The target is a PTS EIIA type-2 domain-containing protein from Lactobacillaceae.

Target sequence: MVKDNLVNLNIHAKTENDVFDYVGNQLISKGYANAGYIEAVKNRENEFPTGLAAPKITLAVPHVDPEFVKSPFIFIGRTENPVKIKQMAINTEIETSNFCFLGIKEGSGQAGLLKNIIYALRNDDFINKLETSRSETELVELYRTYLDKEN

Starting nanobody, numbered sequentially along the chain: QVQLVESGGGVVQAGGSLRLSCAASGSTSNIDGMAWYRQAPGNVRRLVAAIESPFGQTNYEDSVRGRFTISRDNAENTVSLQMNSLKPEDTAIYYCNVYSYLDLFFKNGHSWGQGTQVTVSS

Modelled complex:
């Protein structure tokens, strides 16, 4: 679930690996991920990029195999400036400031979250509120609204 | 299982045109994207063009932008690639490809056709 302590709207990063280092250290220190998480998420994103390119917005959905997750989590990240990522499936370079890190132990739970994320990226209400969000509280509530839906 | 059948390849002079077609059949309910890739001798398979359902996006390799057009037609689960102003460097085996985001999320990725040869003579 989306939690108030698993969010940062102003991550200082020049590359996607900088984002993974920052978020990974947060998740490890807070007991959500084990010590292998950072290497695992970098390797998985390199092999299976997770970038989603909607017409008005881009978002990365980094995730790992269940063995690297101690407790289920969603980490909501936004970088100060867009960073380069690769698009899911076709591996083209795109840019994004939006990251939704998933740590779920059950595969069906991740499928439902991915579907909710795709729905949100098609929804003008989500996009407009994401672009205008100025606090971590607003960002958390926005993602809760869309990610807690039944699919 | 998704089955893919490419057609439309052949030999054409530089400056000419070809239209590739790919029909998808079988378990087609979860196709999020359809694409064409190509592989020249001695090279890796590379994306040429993709068309995606969830967001309505098309993507093109830089070298084909403006010359090639990917489309879905009214025939169900058929993707086409209109190739105009063909150059000798477009010579390759062209592969039809389909994918779903869900399958890729779980490392079960793309389905591929057997390929169709395009040869552009100078």
């Amino acid at each position: 679930m989306v939690k108030d302590n698993l969010v940062n709207l102003n991550i200082h990063a020049k590359t996607e690996n900088d984002v993974f280092d920052y978020v990974g250290n947060q998740l490890i220190s807070k007991g959500y991920a084990n010590a292998g998480y950072i290497e695992a998420v970098k390797n998985r994103e390199n092999e299976f990029p997770t970038g989603l390119a909607a017409p008005k917005i881009t978002l990365a959905v980094p995730h790992v195999d269940p063995e690297f997750v101690k407790s289920p989590f969603i980490f909501i990240g936004r970088t100060e400036n867009p960073v380069k990522i690769k698009q899911m499936a076709i591996n083209t370079e795109i840019e994004t400031s939006n990251f939704c890190f998933l740590g779920i132990k059950e595969g069906s739970g991740q499928a439902g979250l991915l579907k909710n994320i795709i729905y949100a990226l098609r929804n003008d209400d989500f996009i407009n509120k994401l672009e205008t969000s100025r606090s971590e509280t607003e960002l958390v509530e926005l993602y809760r609204t869309y990610l807690d839906k039944e699919n | 299982q998704v089955q893919l059948v490419e057609s439309g390849g052949g030999v054409v002079q530089a400056g000419g045109s070809l239209r590739l077609s790919c029909a998808a059949s079988g378990s087609t309910s979860n196709i999020d994207g359809m694409a064409w890739y190509r592989q020249a001798p001695g090279n890796v398979r590379r994306l040429v063009a993709a068309i995606e359902s969830p967001f309505g996006q098309t993507n093109y390799e830089d070298s084909v932008r403006g010359r090639f057009t990917i489309s879905r037609d009214n025939a169900e689960n058929t993707v086409s690639l209109q190739m105009n102003s063909l150059k000798p460097e477009d010579t390759a085996i062209y592969y039809c490809n389909v994918y779903s985001y869900l399958d890729l999320f779980f490392k079960n990725g793309h389905s591929w056709g057997q390929g169709t040869q395009v040869t552009v003579s100078s």

All structures and binding changes here are computed predictions, not experimental observations.

The first step is N108K, in the binder's CDR3 loop, where Asn108 has no stable contact with the target. With N108K, predicted binding improves, and this design becomes the baseline. The lysine finds no stable partner either, so the contacts leave the gain unexplained.

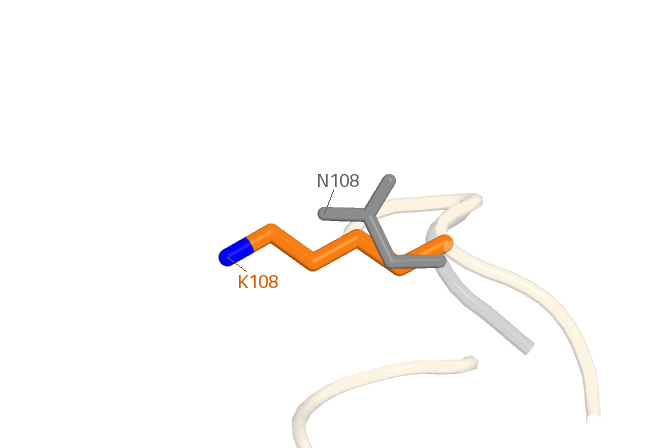
N108K, with the old side chain in gray and the new one in orange; target residues are blue in these close-ups, though none is near enough to appear here. Here and below, any dashes link polar atoms that lie close in one sampled model; the discussion ignores those that don't recur across predictions.

Next come P54E in CDR2 and L102W and F105T in CDR3. Pro54 grazes the target's Ile118 and Arg122, and the binder's Leu102 rests on Ala111 and Leu114. Phe105 packs against the target's Val61, His63, Leu102, Gln110 and Leu114, while its backbone hydrogen-bonds to Arg44 and His63. Should these mutations be adopted, the model expects the target to be held far more weakly, so the baseline stays. Glu54 gains a salt bridge to Arg122, but Trp102 loses Leu114, and Thr105 keeps only the Arg44 bond and packing on His63. Lost hydrophobic contact probably outweighs the new charge pair.

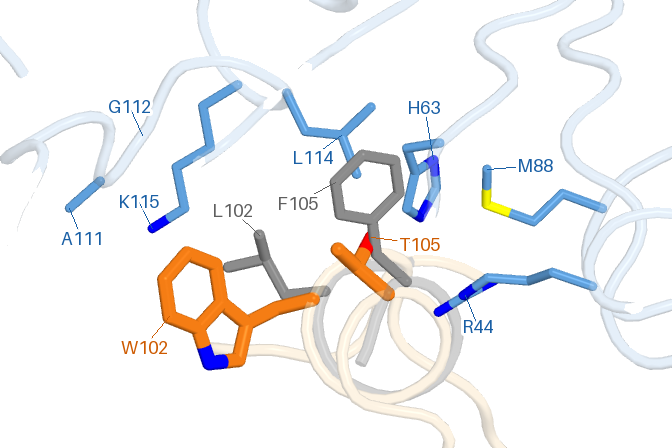
F105T and L102W, with target residues including Arg44, His63, Ala111 and Leu114.

L104E, K107G and H110G all fall in CDR3. Leu104 lies on the target's Met88 and Ala89. Lys107 touches Phe48 and pairs with Asp65, but also crowds the positively charged Arg44. His110 packs against Ala89 and hydrogen-bonds to its backbone. Here is the call for this trio: predicted binding is up, and all three join the baseline. Glu104 keeps the packing and adds a backbone hydrogen bond to Arg44, while the glycines make little or no contact. Relieving repulsion near Arg44 may help, though no single mutation can be credited.

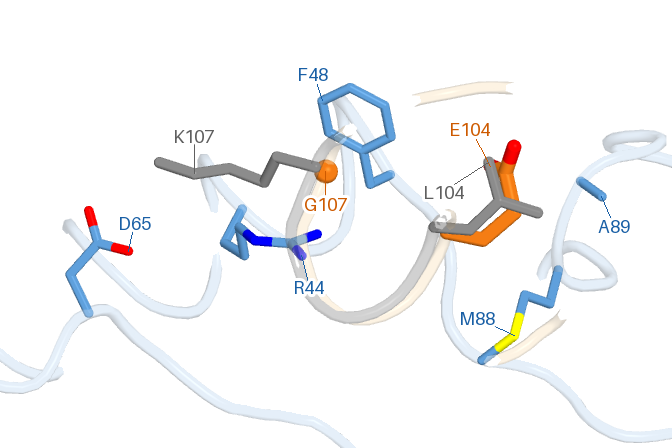
L104E and K107G, with the target's Arg44, Phe48, Asp65, Met88 and Ala89.

The next step pairs F105N with G107V. Phe105 sits in its pocket around the target's Val61, His63 and Leu114, and the binder's Gly107 just brushes Arg44 and Phe48. If the binder takes on both, its predicted engagement will be severely impaired, so neither is kept. Asn105 makes no lasting contact, Val107 only skims Phe48, and over in CDR2, Phe55 loses part of its grip. A small polar amide seems a poor substitute for the ring.

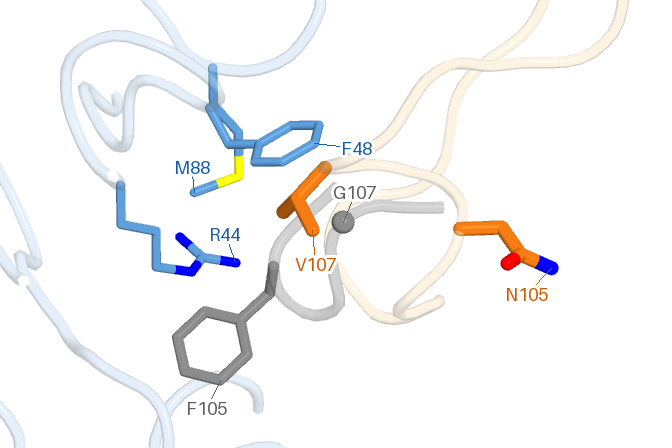
F105N and G107V near the target's Arg44, Phe48 and Met88, with the old binder laid onto the new pose.

Q57M changes a CDR2 glutamine that leans on the target's Pro55, and E104D shortens the glutamate lying on Met88 and Ala89. This mutant is classed as affinity-enhancing in the prediction and becomes the baseline. Met57 covers Ala54 as well as Pro55, a nonpolar patch that plausibly suits methionine. Asp104 keeps its packing and trades the Arg44 bond for one to the backbone of Ala89. This step alone cannot separate their contributions.

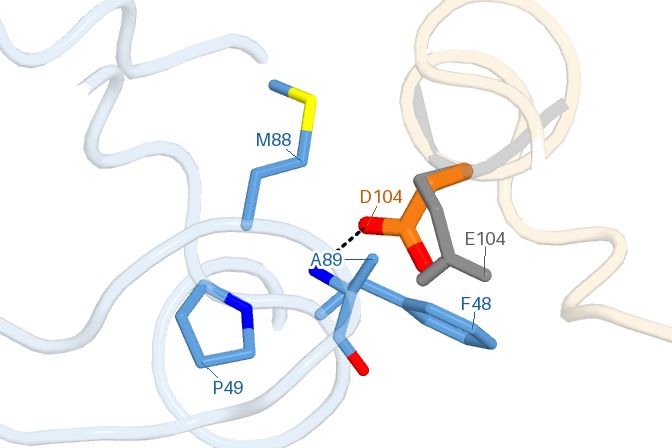
E104D, with the target's Phe48, Pro49, Met88 and Ala89.

Now for Y101D and G107R. In CDR3, Tyr101 nestles against the target's Leu52, Met88 and Ile118, while Gly107 lies at the fringe near Arg44 and Phe48. With this pair, predicted binding weakens sharply, and the baseline stands. The model cannot place the binder reliably, so there are no new contacts to read. A short acid among hydrophobic residues and a positive charge near Arg44 are both plausible liabilities.

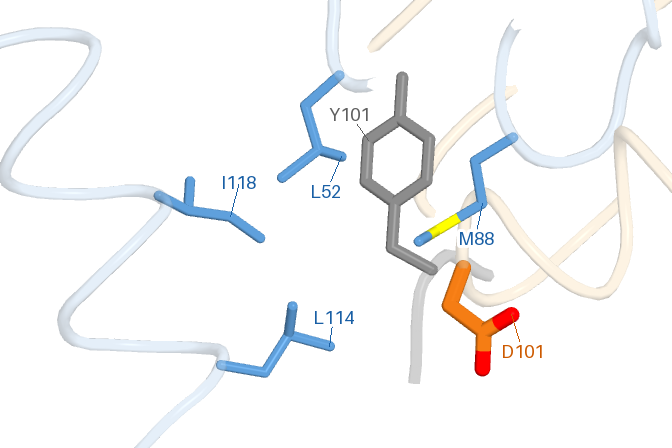
Y101D beside the target's Leu52, Met88, Leu114 and Ile118, with the variant laid onto the earlier design's pose.

Y99E, F105M and K108V follow. The binder's Tyr99 covers the target's Ala89 and Ile90, Phe105 fills its pocket, and Lys108 now grazes Phe48. Should all three be adopted, the predicted hold on the target will be much weaker, so they are dropped. No trustworthy binding arrangement emerges. Removing two aromatic rings from largely nonpolar surfaces may be the cause.

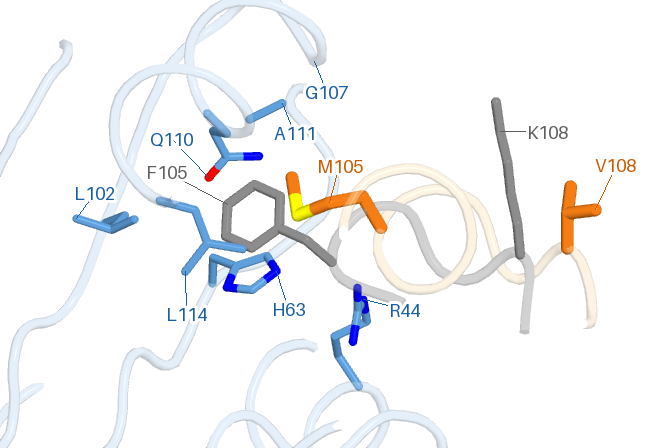
F105M and K108V, with target residues including Arg44, His63, Gln110 and Leu114.

F105L changes only the ring that packs against the target's Val61, His63, Leu102, Ile104 and Leu114. Here is the call for F105L: computed binding is down, and phenylalanine stays. Leucine keeps His63 and Leu114 and picks up Met88, but loses the rest of that packing and the backbone bond to His63. Hydrophobicity alone is apparently not enough; the pocket seems to need the ring's reach and shape.

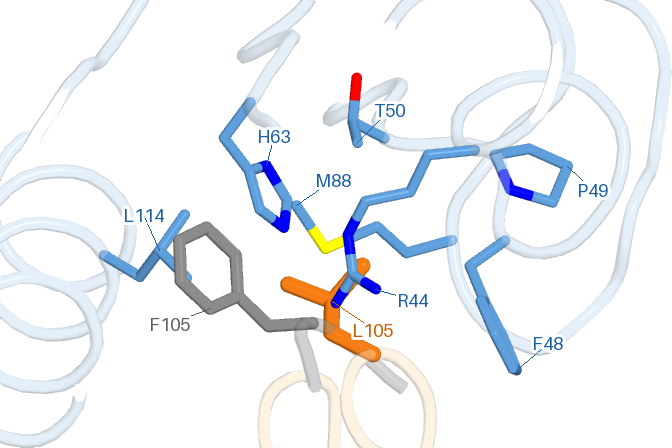
F105L, with target residues including Arg44, His63, Met88 and Leu114.

Y101S swaps the tyrosine on the target's Leu52, Met88 and Ile118 for serine. If the binder takes on Y101S, its engagement is expected to be badly impaired, and the baseline is unchanged. The model finds no dependable pose. Serine brings no charge, which suggests that losing the large side chain is damaging enough by itself.

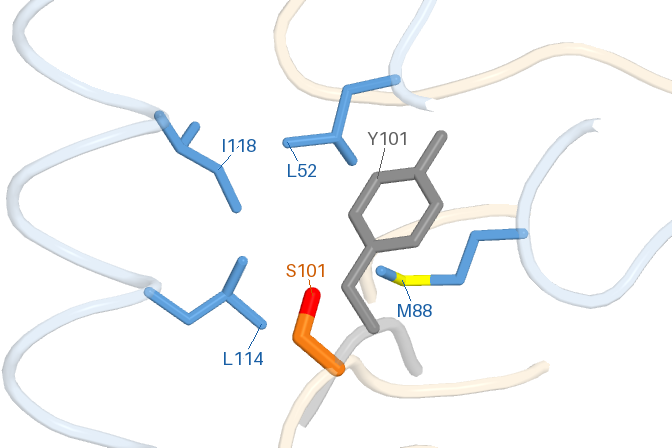
Y101S, with the target's Leu52, Met88, Leu114 and Ile118.

G107N adds a side chain where the binder's glycine hardly reaches the target's Arg44 and Phe48. The prediction classes this mutant as roughly affinity-neutral, so glycine remains. Asn107 hydrogen-bonds to Arg44 and Asp65 and packs on Phe48, while the binder's Asp104 loses its bond to Ala89. That trade may cancel out, and hydrogen bonds at an interface's edge often gain little over bonds to water.

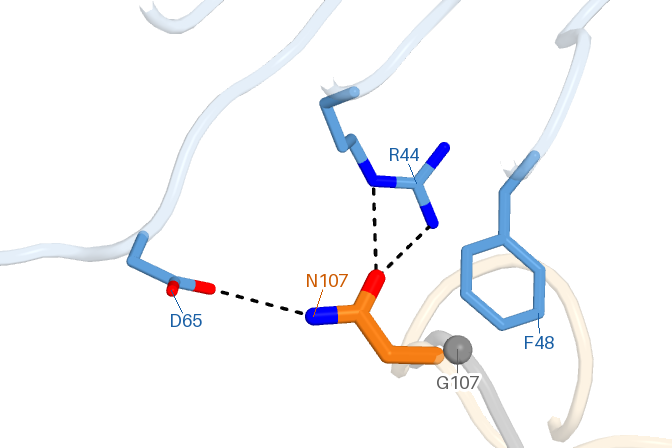
G107N, with the target's Arg44, Phe48 and Asp65.

The next step combines F55G, Y99H and G107S. Phe55 spans the target's Ala53, Ala54, Ile118, Leu121 and Arg122, Tyr99 lies over Ala89 and Ile90, and Gly107 contributes little contact. With these mutations, predicted binding weakens greatly, and none is carried forward. The binder's placement becomes uncertain. Stripping the ring from position 55 is a natural suspect, though the other changes may share the blame.

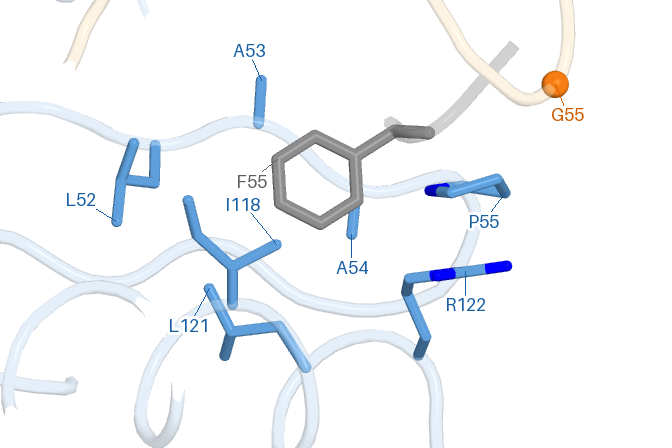
F55G, with target residues including Ala53, Ile118, Leu121 and Arg122, and the variant laid onto the earlier design's pose.

P54E, F55Y and M57P rework CDR2. Pro54's backbone now hydrogen-bonds to the target's Arg122, Phe55 lies in the hydrophobic patch beside it, and Met57 covers Ala54 and Pro55. Should this set be adopted, the target is predicted to be held far more weakly, so the baseline stays. Glu54 and Pro57 have no settled contacts, and Tyr55 retains only Arg122. Moving a proline may reshape the loop, and tyrosine's hydroxyl may fit the patch poorly.

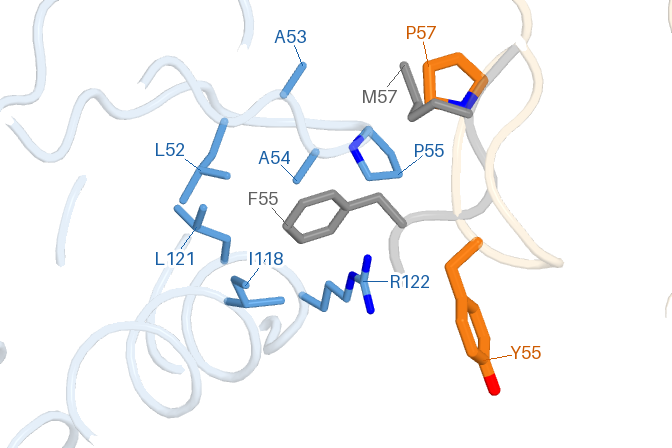
F55Y and M57P, with target residues including Ala54, Pro55, Ile118 and Arg122.

F105K replaces the ring among the target's Val61, His63 and Leu114 with lysine. Here is the call for F105K: predicted binding is down steeply, and the mutation is discarded. Lys105 makes no stable contact, and the binder's Pro54 and Phe55 both let go of Arg122. Burying a charge in this mostly nonpolar pocket, close to Arg44, is probably too costly.

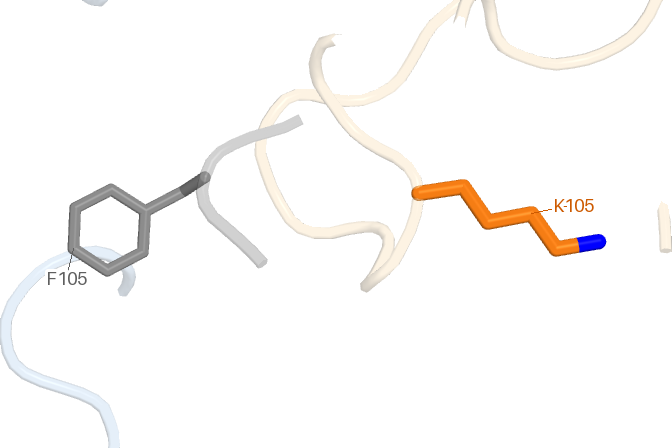
F105K, with the old binder laid onto the new pose and no target residue near enough to be drawn.

L102V shortens the binder's leucine on the target's helical residues Ala111 and Leu114. If the binder takes on L102V, its modelled engagement will be largely preserved, and the baseline keeps leucine. Val102 touches Lys115 instead, while the binder's Phe55 and Phe106 pick up contacts of their own. The site seems to tolerate a smaller aliphatic residue.

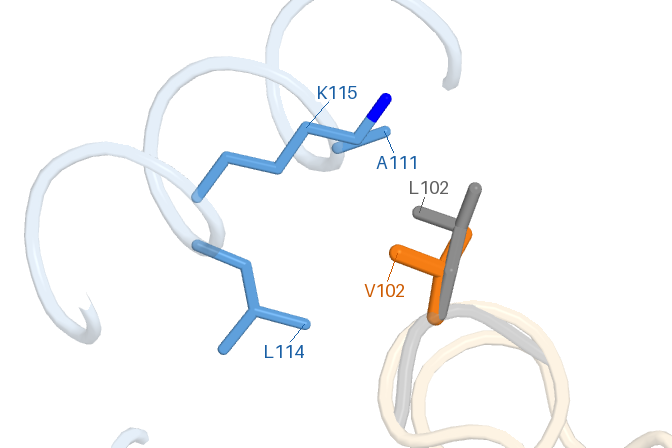
L102V, with the target's Ala111, Leu114 and Lys115.

M57V, D104L and F105Q come together. Met57 rests on the target's Ala54 and Pro55, Asp104 on Met88 and Ala89, and Phe105 in its pocket. The mutant's predicted class is strongly affinity-reducing, so it is set aside. Val57 loses contact, and Leu104 keeps only its packing on Ala89. Gln105 hydrogen-bonds to Arg44, His63 and the backbone of Pro49, but misses the target's Val61, Leu102 and Ile104. The polar bonds apparently cannot repay the lost packing.

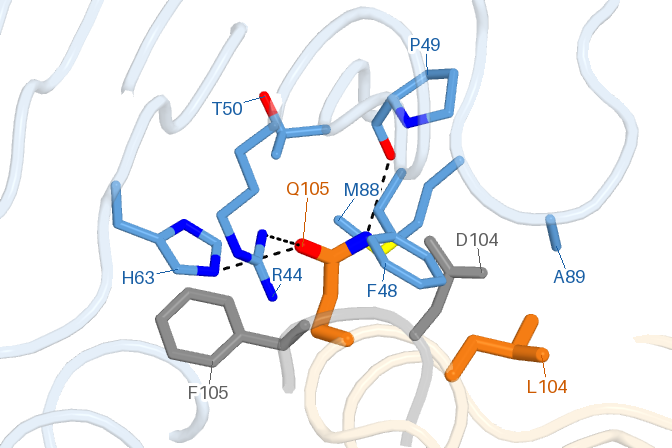
F105Q and D104L, with target residues including Arg44, Pro49, His63, Met88 and Ala89.

F55M, D104I and F105V replace the ring by the target's Ile118 and Leu121, the aspartate bonded to Ala89, and the ring by Val61 and His63. With these three, computed binding falls a long way, and the baseline holds. No convincing pose is found. All the replacements are hydrophobic, hinting again that shape matters as well as greasiness.

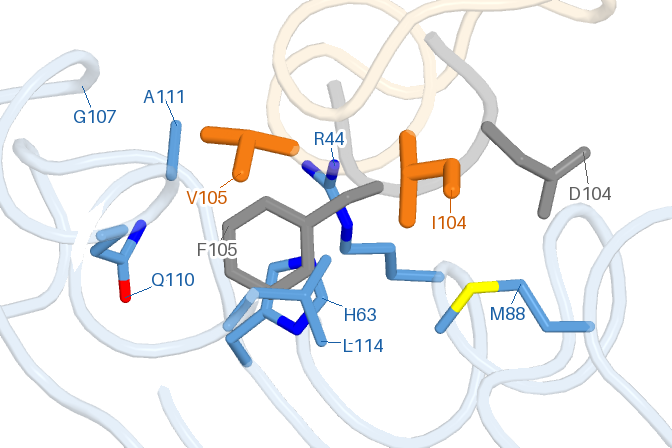
F105V and D104I, with target residues including Arg44, His63, Met88 and Leu114.

Y101R, D104Y and F105M alter CDR3, where Tyr101 meets the target's Leu52, Met88 and Ile118, Asp104 meets Met88 and Ala89, and Phe105 occupies the pocket. Should they be adopted, the model expects a weaker hold, so they are not kept. Arg101 preserves the packing, probably through its long carbon chain, but brings positive charge near Arg122. Tyr104 adds Phe48 and Pro49 while losing the Ala89 bond. Met105 keeps both backbone bonds but misses the target's Leu102 and Ile104. Retaining so much contact may be what limits the damage.

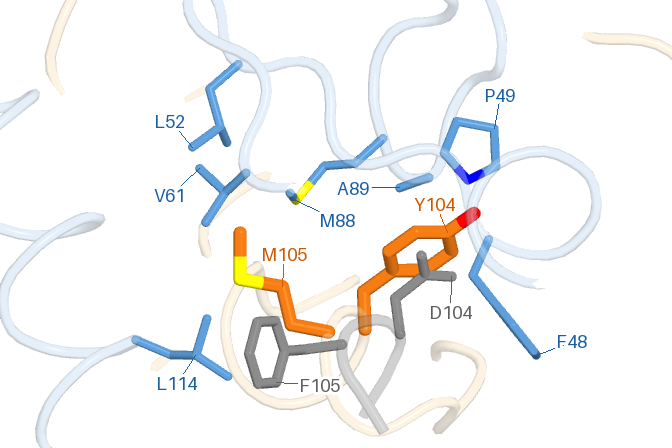
F105M and D104Y, with target residues including Phe48, Pro49, Val61, Met88 and Leu114.

D104E lengthens the aspartate that packs on the target's Met88 and Ala89 and bonds to the latter's backbone. Here is the call for D104E: predicted binding is essentially flat, and aspartate stays. Glu104 keeps the packing without the hydrogen bond, so that bond seems dispensable. Since this reverses half of the Q57M and E104D step, Met57 is the likelier source of that gain.

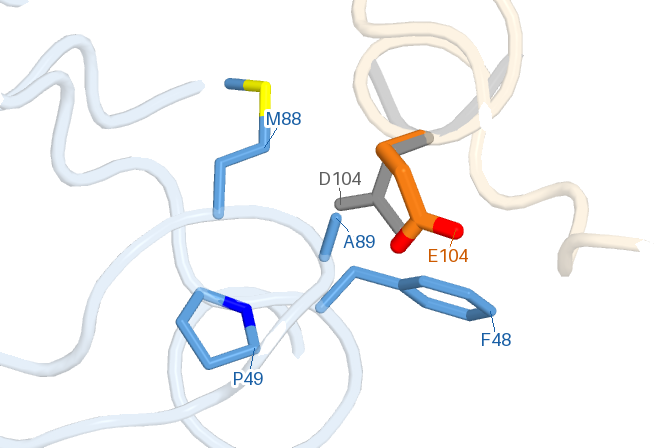
D104E, with the target's Phe48, Pro49, Met88 and Ala89.

The best design overall carries Q57M, L104D, K107G, N108K and H110G. It is predicted to bind far better than the starting nanobody, with a confidently modelled interface.

Final sequence: QVQLVESGGGVVQAGGSLRLSCAASGSTSNIDGMAWYRQAPGNVRRLVAAIESPFGMTNYEDSVRGRFTISRDNAENTVSLQMNSLKPEDTAIYYCNVYSYLDDFFGKGGSWGQGTQVTVSS

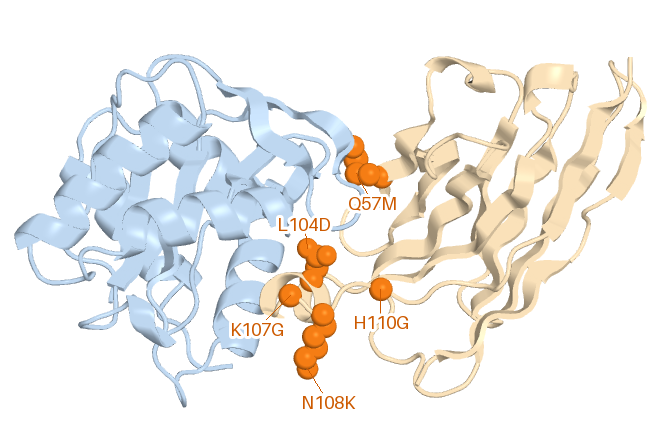
The whole final complex, with the target in pale blue, the binder in pale orange and the side chains that differ from the start as orange spheres.

For this target, the predictions favor large, well-fitted side chains on its nonpolar patches. The best evidence is for the binder's Phe105, in the pocket around the target's Val61, His63 and Leu114, and Tyr101, against Leu52, Met88 and Ile118. Phe55, by the target's Ile118 and Leu121, and Tyr99, on Ala89 and Ile90, also look worth keeping, though they are only ever changed alongside other residues. The binder's Leu47, Ala50 and Asn59 complete the contact around Ile90, and Pro54's backbone holds Arg122.

Around that core, the model prefers methionine at binder position 57 and accepts leucine or valine at 102, either acid at 104, and glycine or asparagine at 107. It disfavors small polar residues at 101, every tested replacement for Phe105, and trading hydrophobic packing for extra hydrogen bonds or salt bridges. More tentatively, it argues against placing positive charge close to the target's Arg44 or Arg122.